# A minibinder against a sigma 70 region 4 domain protein

The surface this binder covers is a hydrophobic patch between target helices, bordered by arginines, acidic side chains and a proline-rich loop. It belongs to an RNA polymerase sigma factor 70 region 4 type 2 domain-containing protein from Alphaproteobacteria.

Target sequence: MTASSAADGPIGNEGGCGDPADPPCDFDDAELEAILREFIGTLIGLLQPHCAEVVWRAEILDQTPPEIAQEMKLSERTVTERLRAGRSALLHLVMMTLQPPSEA

The binder has 89 residues in four helices. Helices 1 and 4 make most of the starting interface, while helices 2 and 3 reach toward the target's loop and nearby acidic residues.

Starting binder sequence: PLSRAVLLAAIVAAAFAIAARLLSPGGSSRREAKRRVWSAMSPSSRESYYEILRLARSGDPSDEEELEEAARDFVEDLYELFEELEERR

Backbone model:
Amino acid sequence: MTASSAADGPIGNEGGCGDPADPPCDFDDAELEAILREFIGTLIGLLQPHCAEVVWRAEILDQTPPEIAQEMKLSERTVTERLRAGRSALLHLVMMTLQPPSEA
Amino acid sequence: PLSRAVLLAAIVAAAFAIAARLLSPGGSSRREAKRRVWSAMSPSSRESYYEILRLARSGDPSDEEELEEAARDFVEDLYELFEELEERR
Repeated sequence: MTASSAADGPIGNEGGCGDPADPPCDFDDAELEAILREFIGTLIGLLQPHCAEVVWRAEILDQTPPEIAQEMKLSERTVTERLRAGRSALLHLVMMTLQPPSEA
Repeated sequence: PLSRAVLLAAIVAAAFAIAARLLSPGGSSRREAKRRVWSAMSPSSRESYYEILRLARSGDPSDEEELEEAARDFVEDLYELFEELEERR
């Protein structure tokens, strides 16, 4: 048996979506996820191509690093490195979309 | 036309999901990674997330500026956590 009641939630989930293990989320997750996919997909198009493909597979298609490595014929290390770089660039792009126009 | 409040909430959710994967040491489940990021965030950052969700649900245009600022603060905190972890490695 695992987990304290407040901090942990369900365990052993490696492919599912929508499980209630995190902070309260009263927002309509299906609508939010559709918007999230469009927004992320647009930003992924701004990434370098080799990062964009790996990130697209991870974030949009929900593939795991081993699955991505197998399909792209890359090592898992290369996939992980590209994911790190691409996700960092995505986070930076998200910050830029929230900044006032006067700073651009 | 799409509600701006819903768009901002989606942006925050995207940032959270991305940051969780960046800060996950690998081998962790997606849900466990999100929980660790949540636990590492300051109380004020957590309050910002809750406020973002409440403001987005209300859909009131007069709250848009407050929602935007809360979203920006939340994402900045996520980026700072990423940089801090990169340096301590």

All structures and effects on binding described here are computed, and none has been measured. Each design makes one or two substitutions in the current lead, the best binder up to that point, and is compared with it. Residues belong to the binder unless identified as the target's.

## Helix 1 and the hydrophobic patch

The first design combines p.Ala13Pro and p.Ala71Pro. Ala13, in helix 1, grazes target Leu32 and Leu36, while Ala71, in helix 4, rests on target Leu98. The pair is predicted to weaken binding, and the starting sequence stays the lead. No reliable pose emerges. Proline lacks the amide hydrogen that a helix needs, so either substitution could distort a binding helix.

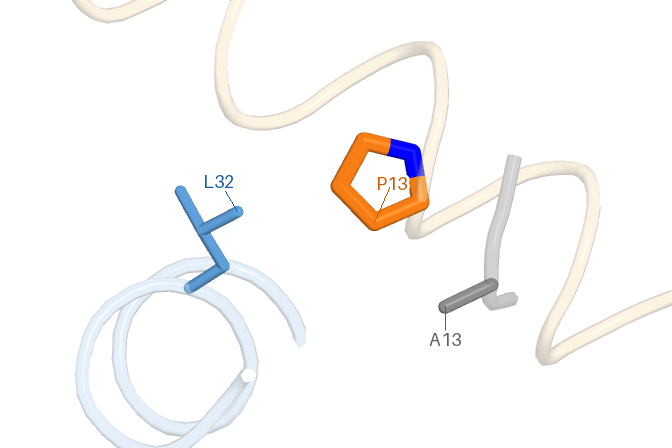
The p.Ala13Pro site beside target Leu32, with the old side chain in gray, the new one in orange and the target in blue. Only one of the repeated predictions is pictured each time, with dashes for its possible hydrogen bonds; a bond that most other predictions lack is treated as absent in the text.

Next, p.Leu22Gln replaces a helix 1 leucine lying against target Arg84, Arg87, Ser88 and Leu91. Predicted affinity rises, and this becomes the current lead. Gln22 stays against both arginines and hydrogen-bonds to target Arg87. Elsewhere, Ala13 meets target Phe27, and Arg35 forms a salt bridge with target Asp22. A neutral amide probably suits this charged border better than a hydrocarbon does.

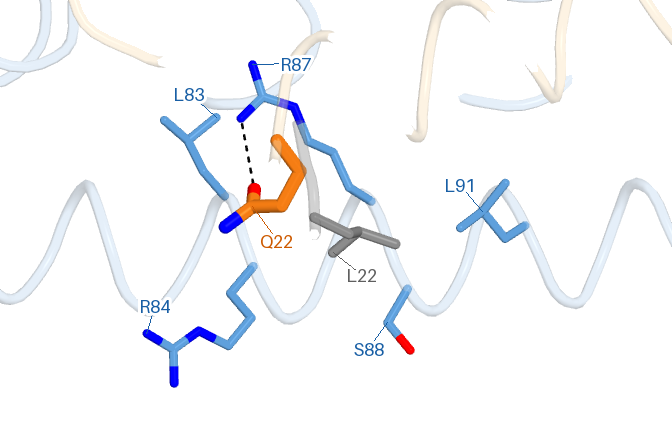
The p.Leu22Gln site among target Leu83, Arg84, Arg87, Ser88 and Leu91.

With Gln22 in place, p.Ile11Trp is paired with p.Arg46Leu. Ile11 sits against target Phe39 and Leu98, whereas Arg46, in helix 3, has no persistent partner on the target. The design ranks far lower and is dropped. Its placement is uncertain. The indole may be too large for the space isoleucine fills, though an effect of Leu46 cannot be excluded.

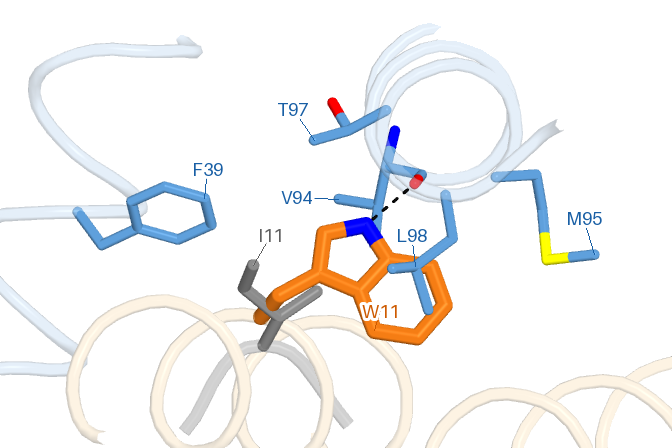
The p.Ile11Trp site with target Phe39, Val94, Met95, Thr97 and Leu98.

The same isoleucine changes in p.Ile11Tyr, together with p.Arg21Met. Arg21 forms salt bridges with target Glu59 and Asp62 and hydrogen-bonds to the backbone of target Ala58, while lying near the like charge of target Arg87. This combination is predicted to bind far worse, and it yields no dependable complex. Crowding at position 11 and loss of charge pairing at 21 are both plausible causes.

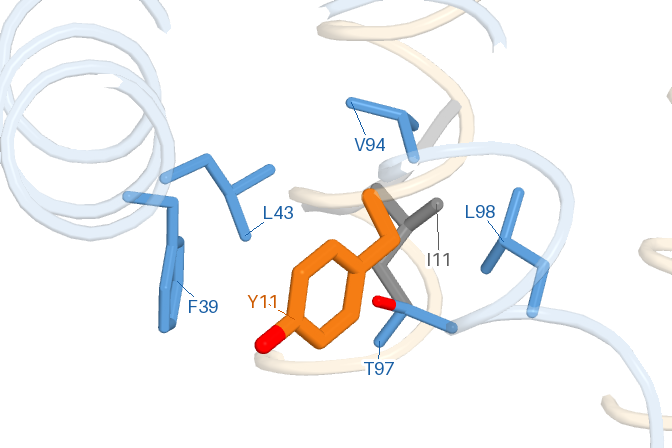
The p.Ile11Tyr site with target Phe39, Leu43, Val94, Thr97 and Leu98.

On its own, p.Ala19Asn alters a small helix 1 residue that touches target Leu91. Predicted affinity falls sharply, and the binder cannot be placed with confidence. Asparagine is a poor helix former and would put a polar amide against a leucine, either of which could account for the loss.

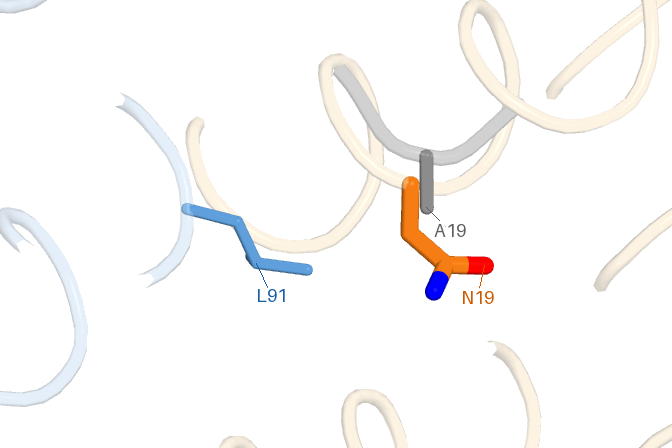
The p.Ala19Asn site next to target Leu91.

## The charged border

With p.Arg21Asp, the arginine that pairs with target Glu59 and Asp62 is changed alone. The design is inferior by the score, so Arg21 stays. There is no trustworthy pose to inspect, but aspartate would probably be repelled by those acidic residues, outweighing any attraction to target Arg87.

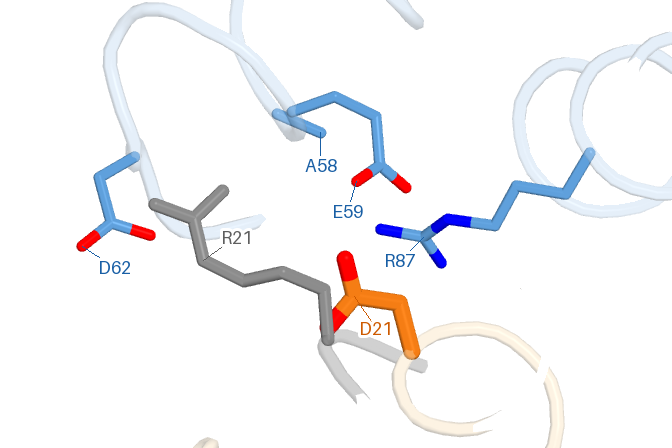
The p.Arg21Asp site with target Ala58, Glu59, Asp62 and Arg87.

One residue along, p.Gln22Lys replaces the glutamine that lies against target Arg84 and hydrogen-bonds to target Arg87. It ranks lower, with the binding geometry unresolved. The likely difficulty is a positive charge brought up against the target's arginines.

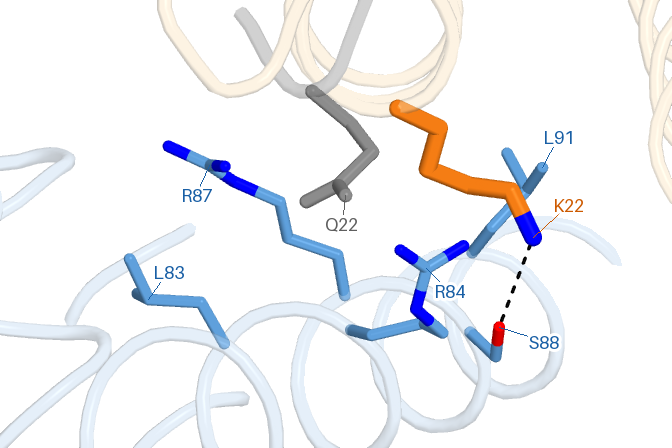
The p.Gln22Lys site among target Leu83, Arg84, Arg87, Ser88 and Leu91.

Another design, p.Gln22Tyr, puts an aromatic ring in place of that same hydrogen-bonding amide. It is predicted to weaken binding greatly, and Gln22 is retained. No convincing pose is found. Tyrosine can also form hydrogen bonds, so its bulk and rigidity are the more probable problem.

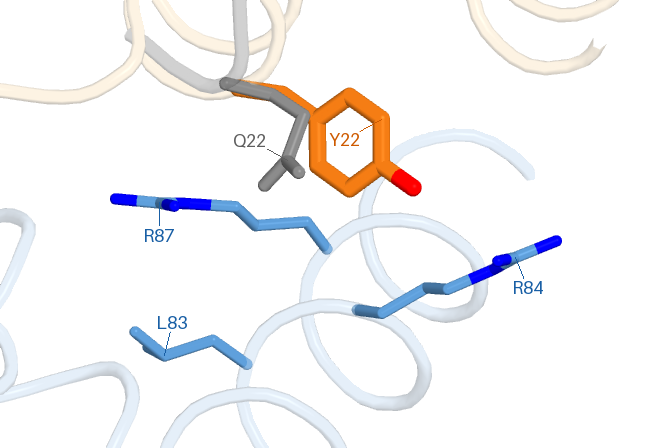
The p.Gln22Tyr site beside target Leu83, Arg84 and Arg87.

In helix 4, p.Glu86Gln removes the charge from a residue that forms a salt bridge with target Arg84. Predicted affinity is essentially unchanged, and the current lead keeps Glu86. Gln86 still leans on the arginine, while Ala10 gains contact with target Ile35 and Ala13 loses target Phe27. The salt bridge seems to contribute little, as is common for ion pairs near solvent.

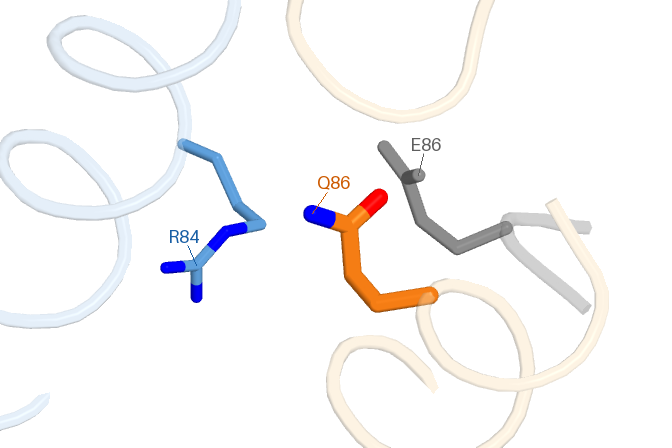
The p.Glu86Gln site next to target Arg84.

## The flanks of helix 1

The substitutions p.Ala13Val and p.Arg30His come together. Ala13 touches target Phe27, and Arg30, in helix 2, makes a salt bridge with target Glu33 and a hydrogen bond to the backbone of target Glu59. The design is predicted to bind worse. Val13 now meets target Leu32, His30 has no lasting contact, and Ile18 loses target Ile40, although Trp38 gains contacts with target Ala21 and Asp22. Losing the arginine's reach and charge is a reasonable explanation, but valine may share the responsibility.

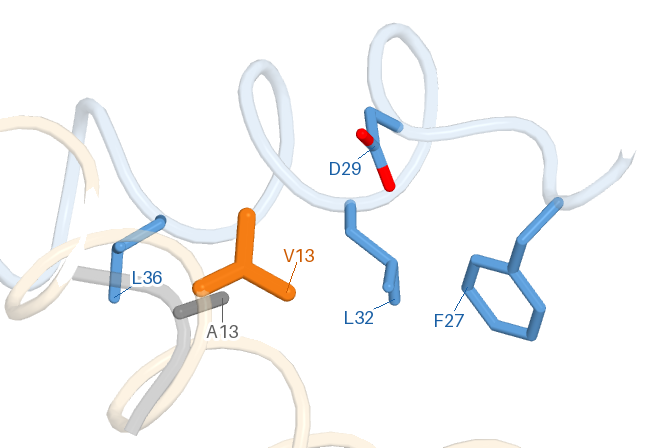
The p.Ala13Val site with target Phe27, Asp29, Leu32 and Leu36.

Earlier in helix 1, p.Leu8Trp enlarges a residue that only brushes target Leu98. The result ranks far lower and has no well-defined pose. So slight an original contact does not explain the loss; tryptophan may clash with the target or disturb the binder's own packing.

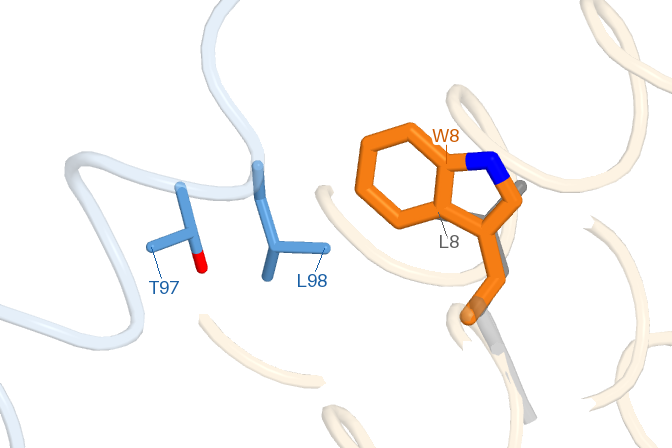
The p.Leu8Trp site near target Thr97 and Leu98.

The alanine facing target Leu91 changes again in p.Ala19Val. This design ranks about level with the current lead and is not carried forward. Val19 keeps the leucine contact, while Ile18 loses target Ile40. Since valine is tolerated and is itself a mediocre helix former, the earlier result with asparagine probably owes more to polarity than to size.

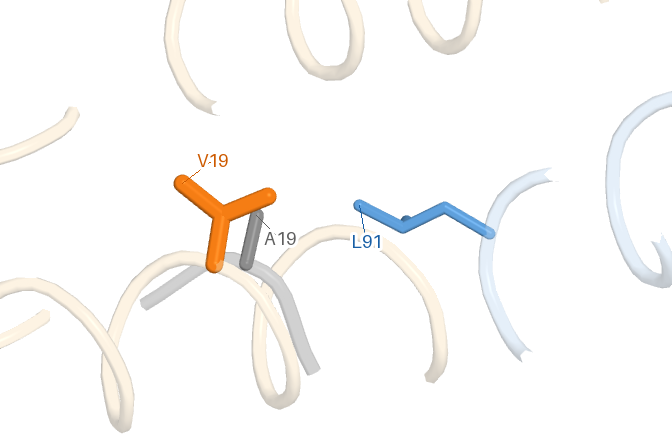
The p.Ala19Val site next to target Leu91.

## Helix 3 and the centre of the interface

In helix 3, p.Tyr50Arg replaces a ring that only skims Pro20 in the target's loop. The substitution is predicted to strengthen binding and joins Gln22 in the current lead. Arg50 hydrogen-bonds to the backbone of target Pro20. In addition, Ala10 meets target Ile35, Arg21 lies against target Arg87, and Glu83 hydrogen-bonds to target Ser88. A long, positive hydrogen-bond donor plausibly suits an acidic loop with free backbone carbonyls.

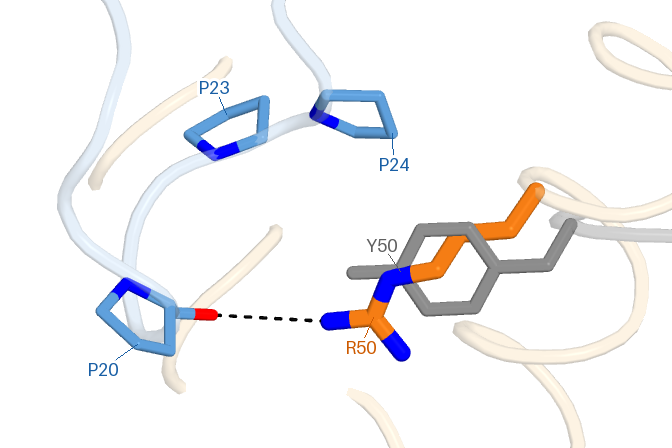
The p.Tyr50Arg site with target Pro20, Pro23 and Pro24.

Back in helix 1, p.Ile18Leu shifts the branch point of a side chain nestled among target Ile40, Arg87, Leu90 and Leu91. Predicted affinity falls. Of those partners Leu18 keeps only target Leu90, and it adds target Glu59. Gln22 trades its bond to target Arg87 for the backbone of target Arg84, and Arg57 gains a bond to the backbone of target Asp26, but Arg72 and Glu83 lose contacts with target Leu98 and Ser88, respectively. Shape appears to matter here as well as hydrophobicity.

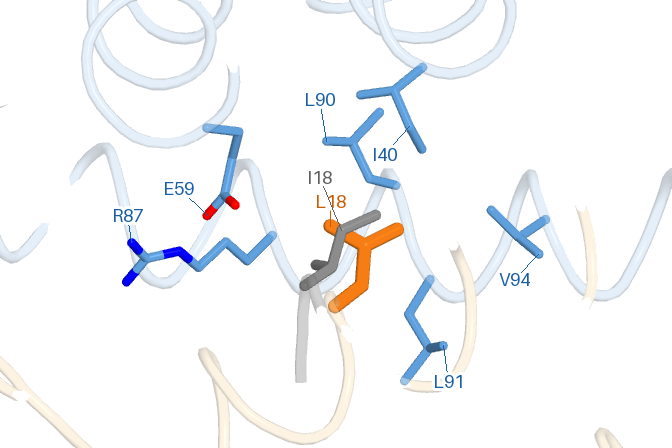
The p.Ile18Leu site among target Ile40, Glu59, Arg87, Leu90, Leu91 and Val94.

The substitution p.Leu53Met changes a helix 3 residue resting on target Pro24 and Asp26. It is superior by the score and becomes the current lead. Met53 itself makes no consistent target contact in this model. Ala13 gains target Leu32 and Trp38 gains target Phe27, but Ala19 loses target Leu91, Glu83 loses its bond to target Ser88, and Arg89 approaches the like charge of target Arg84. These mixed changes do not clearly explain the gain.

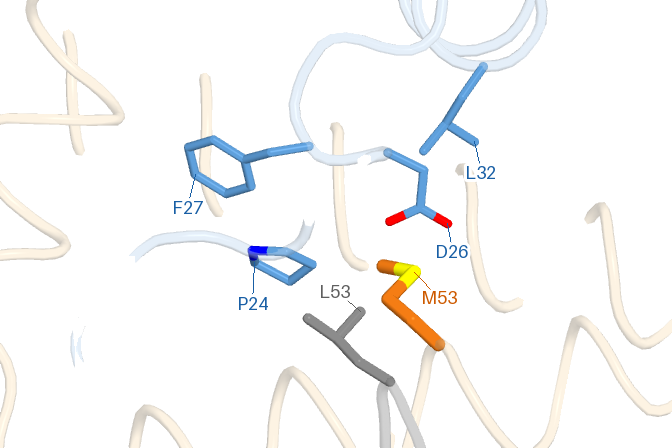
The p.Leu53Met site with target Pro24, Asp26, Phe27 and Leu32.

The following design carries p.Leu2Ile and p.Arg50Tyr. Leu2, in the binder's opening loop, touches target Ile35; Arg50 now lies on target Pro20 and hydrogen-bonds to the backbone of target Pro20 and Asp22. The pair is predicted to bind far worse, and neither is kept. Ile2 preserves its contact, but Tyr50 merely grazes target Asp19, Pro20 and Pro24. Ala13 also loses target Leu32, and Ile18 loses target Ile40 and Leu91. The earlier single substitution at position 50 suggests that removing arginine contributes, though Ile2 may add to the loss.

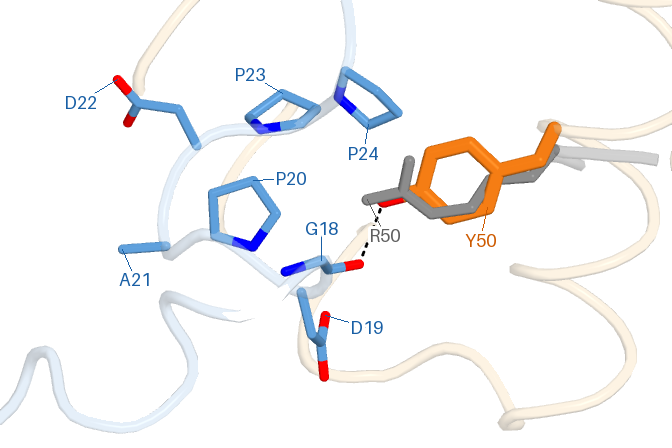
The p.Arg50Tyr site along the target loop from Gly18 to Pro24.

## The aromatic contacts and their surroundings

In helix 4, p.Phe82Tyr adds a hydroxyl to a ring seated against target Arg87, Ser88 and Leu91. The design ranks lower. Tyr82 keeps target Leu91 and hydrogen-bonds to target Ser88, while Gln22 exchanges its bond to target Arg87 for bonds to target Ser88 and the backbone of target Arg84. The new hydrogen bonds may not repay the cost of desolvating the hydroxyl and rearranging its neighbours.

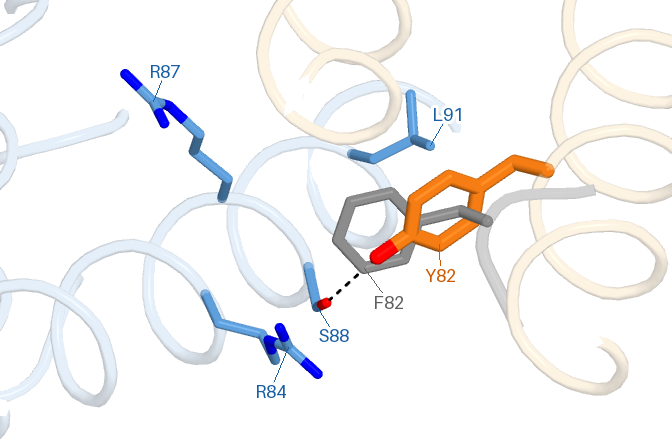
The p.Phe82Tyr site with target Arg84, Arg87, Ser88 and Leu91.

Next come p.Trp38Tyr and p.Asp73Arg. Trp38, in helix 2, covers target Asp22, Pro23, Pro24 and Phe27 and hydrogen-bonds to the backbone of target Ala21; Asp73, in helix 4, has no regular target partner. Predicted affinity rises, and both enter the current lead. Tyr38 retains target Pro23, Pro24 and Phe27, Arg73 makes no stable contact, and Arg72 loses target Pro100. The smaller ring may fit the prolines better, or the added positive charge may complement an acidic target, but the two effects cannot be separated.

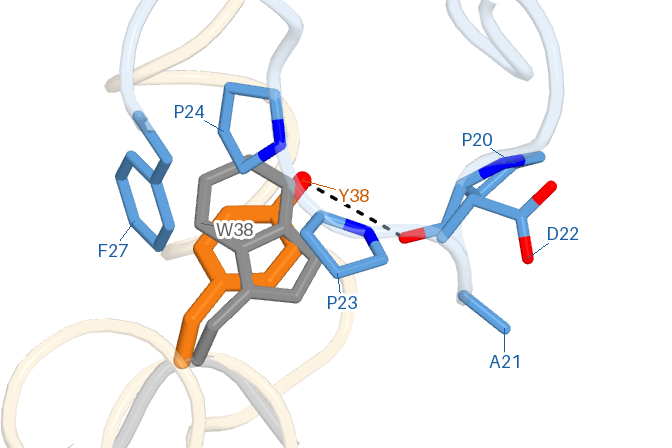
The p.Trp38Tyr site with target Pro20 through Pro24 and Phe27.

In helix 1, p.Ala13Glu introduces a carboxylate where alanine touches target Leu32. This is predicted to weaken binding, so Ala13 stays. Glu13 still reaches the leucine, but Phe16 loses target Phe27, and Arg30 loses both its bond to the backbone of target Glu59 and its proximity to target Arg37. A negative charge is probably unwelcome beside a leucine in such an acidic stretch of the target.

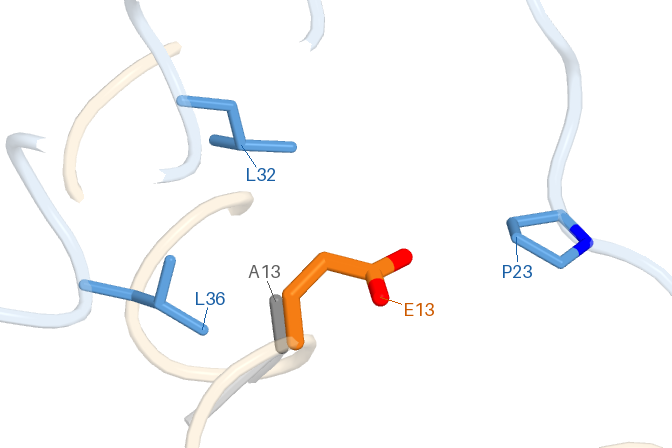
The p.Ala13Glu site with target Pro23, Leu32 and Leu36.

## The whole interface

The best design overall carries p.Leu22Gln, p.Trp38Tyr, p.Tyr50Arg, p.Leu53Met and p.Asp73Arg. It ranks far higher than the starting binder, and its interface is predicted with confidence.

Final binder sequence: PLSRAVLLAAIVAAAFAIAARQLSPGGSSRREAKRRVYSAMSPSSRESYREIMRLARSGDPSDEEELEEAARRFVEDLYELFEELEERR

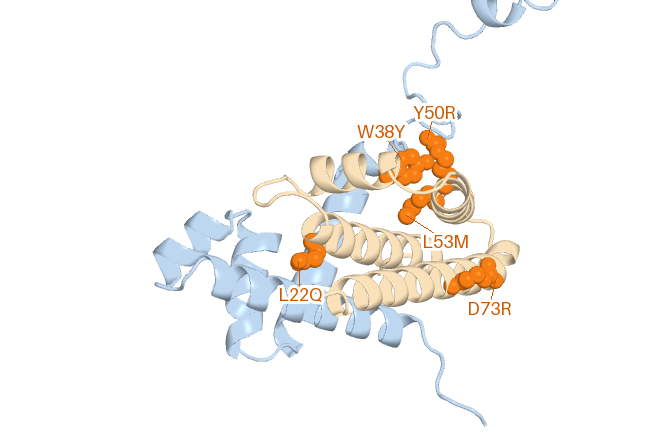
The final complex, with the target in pale blue, the binder in pale orange and the side chains that differ from the start as orange spheres.

The predictions favor a closely fitted hydrophobic centre. Ile11 lies against target Phe39 and Leu98, Ala14 against target Phe39 and Ile40, and Ile18 among target Ile40, Arg87, Leu90 and Leu91, where even leucine ranks lower. From helix 4, Val75, Tyr79 and Phe82 cover the target helix from Arg87 to Leu98, with phenylalanine preferred to tyrosine at 82. Position 19 accepts a small nonpolar residue, and no tested design that changes Ala13 improves on it.

Around that centre, they favor side chains matched to the local charge: Arg21 for target Glu59 and Asp62, neutral Gln22 beside target Arg84 and Arg87, and Arg50 for the backbone of the acidic loop. Arg30 pairs with target Glu33 and Glu59, and Tyr38 covers target Pro23, Pro24 and Phe27, though neither position is tested alone. Met53, which touches target Asp26 in the final model, is preferred to leucine for reasons that remain unclear.

Single substitutions argue against acidic residues at 13 and 21, lysine or tyrosine at 22, asparagine at 19 and tryptophan at 8. On the less direct evidence of paired substitutions, the predictions also favor keeping large aromatic rings out of position 11 and prolines out of the binding helices.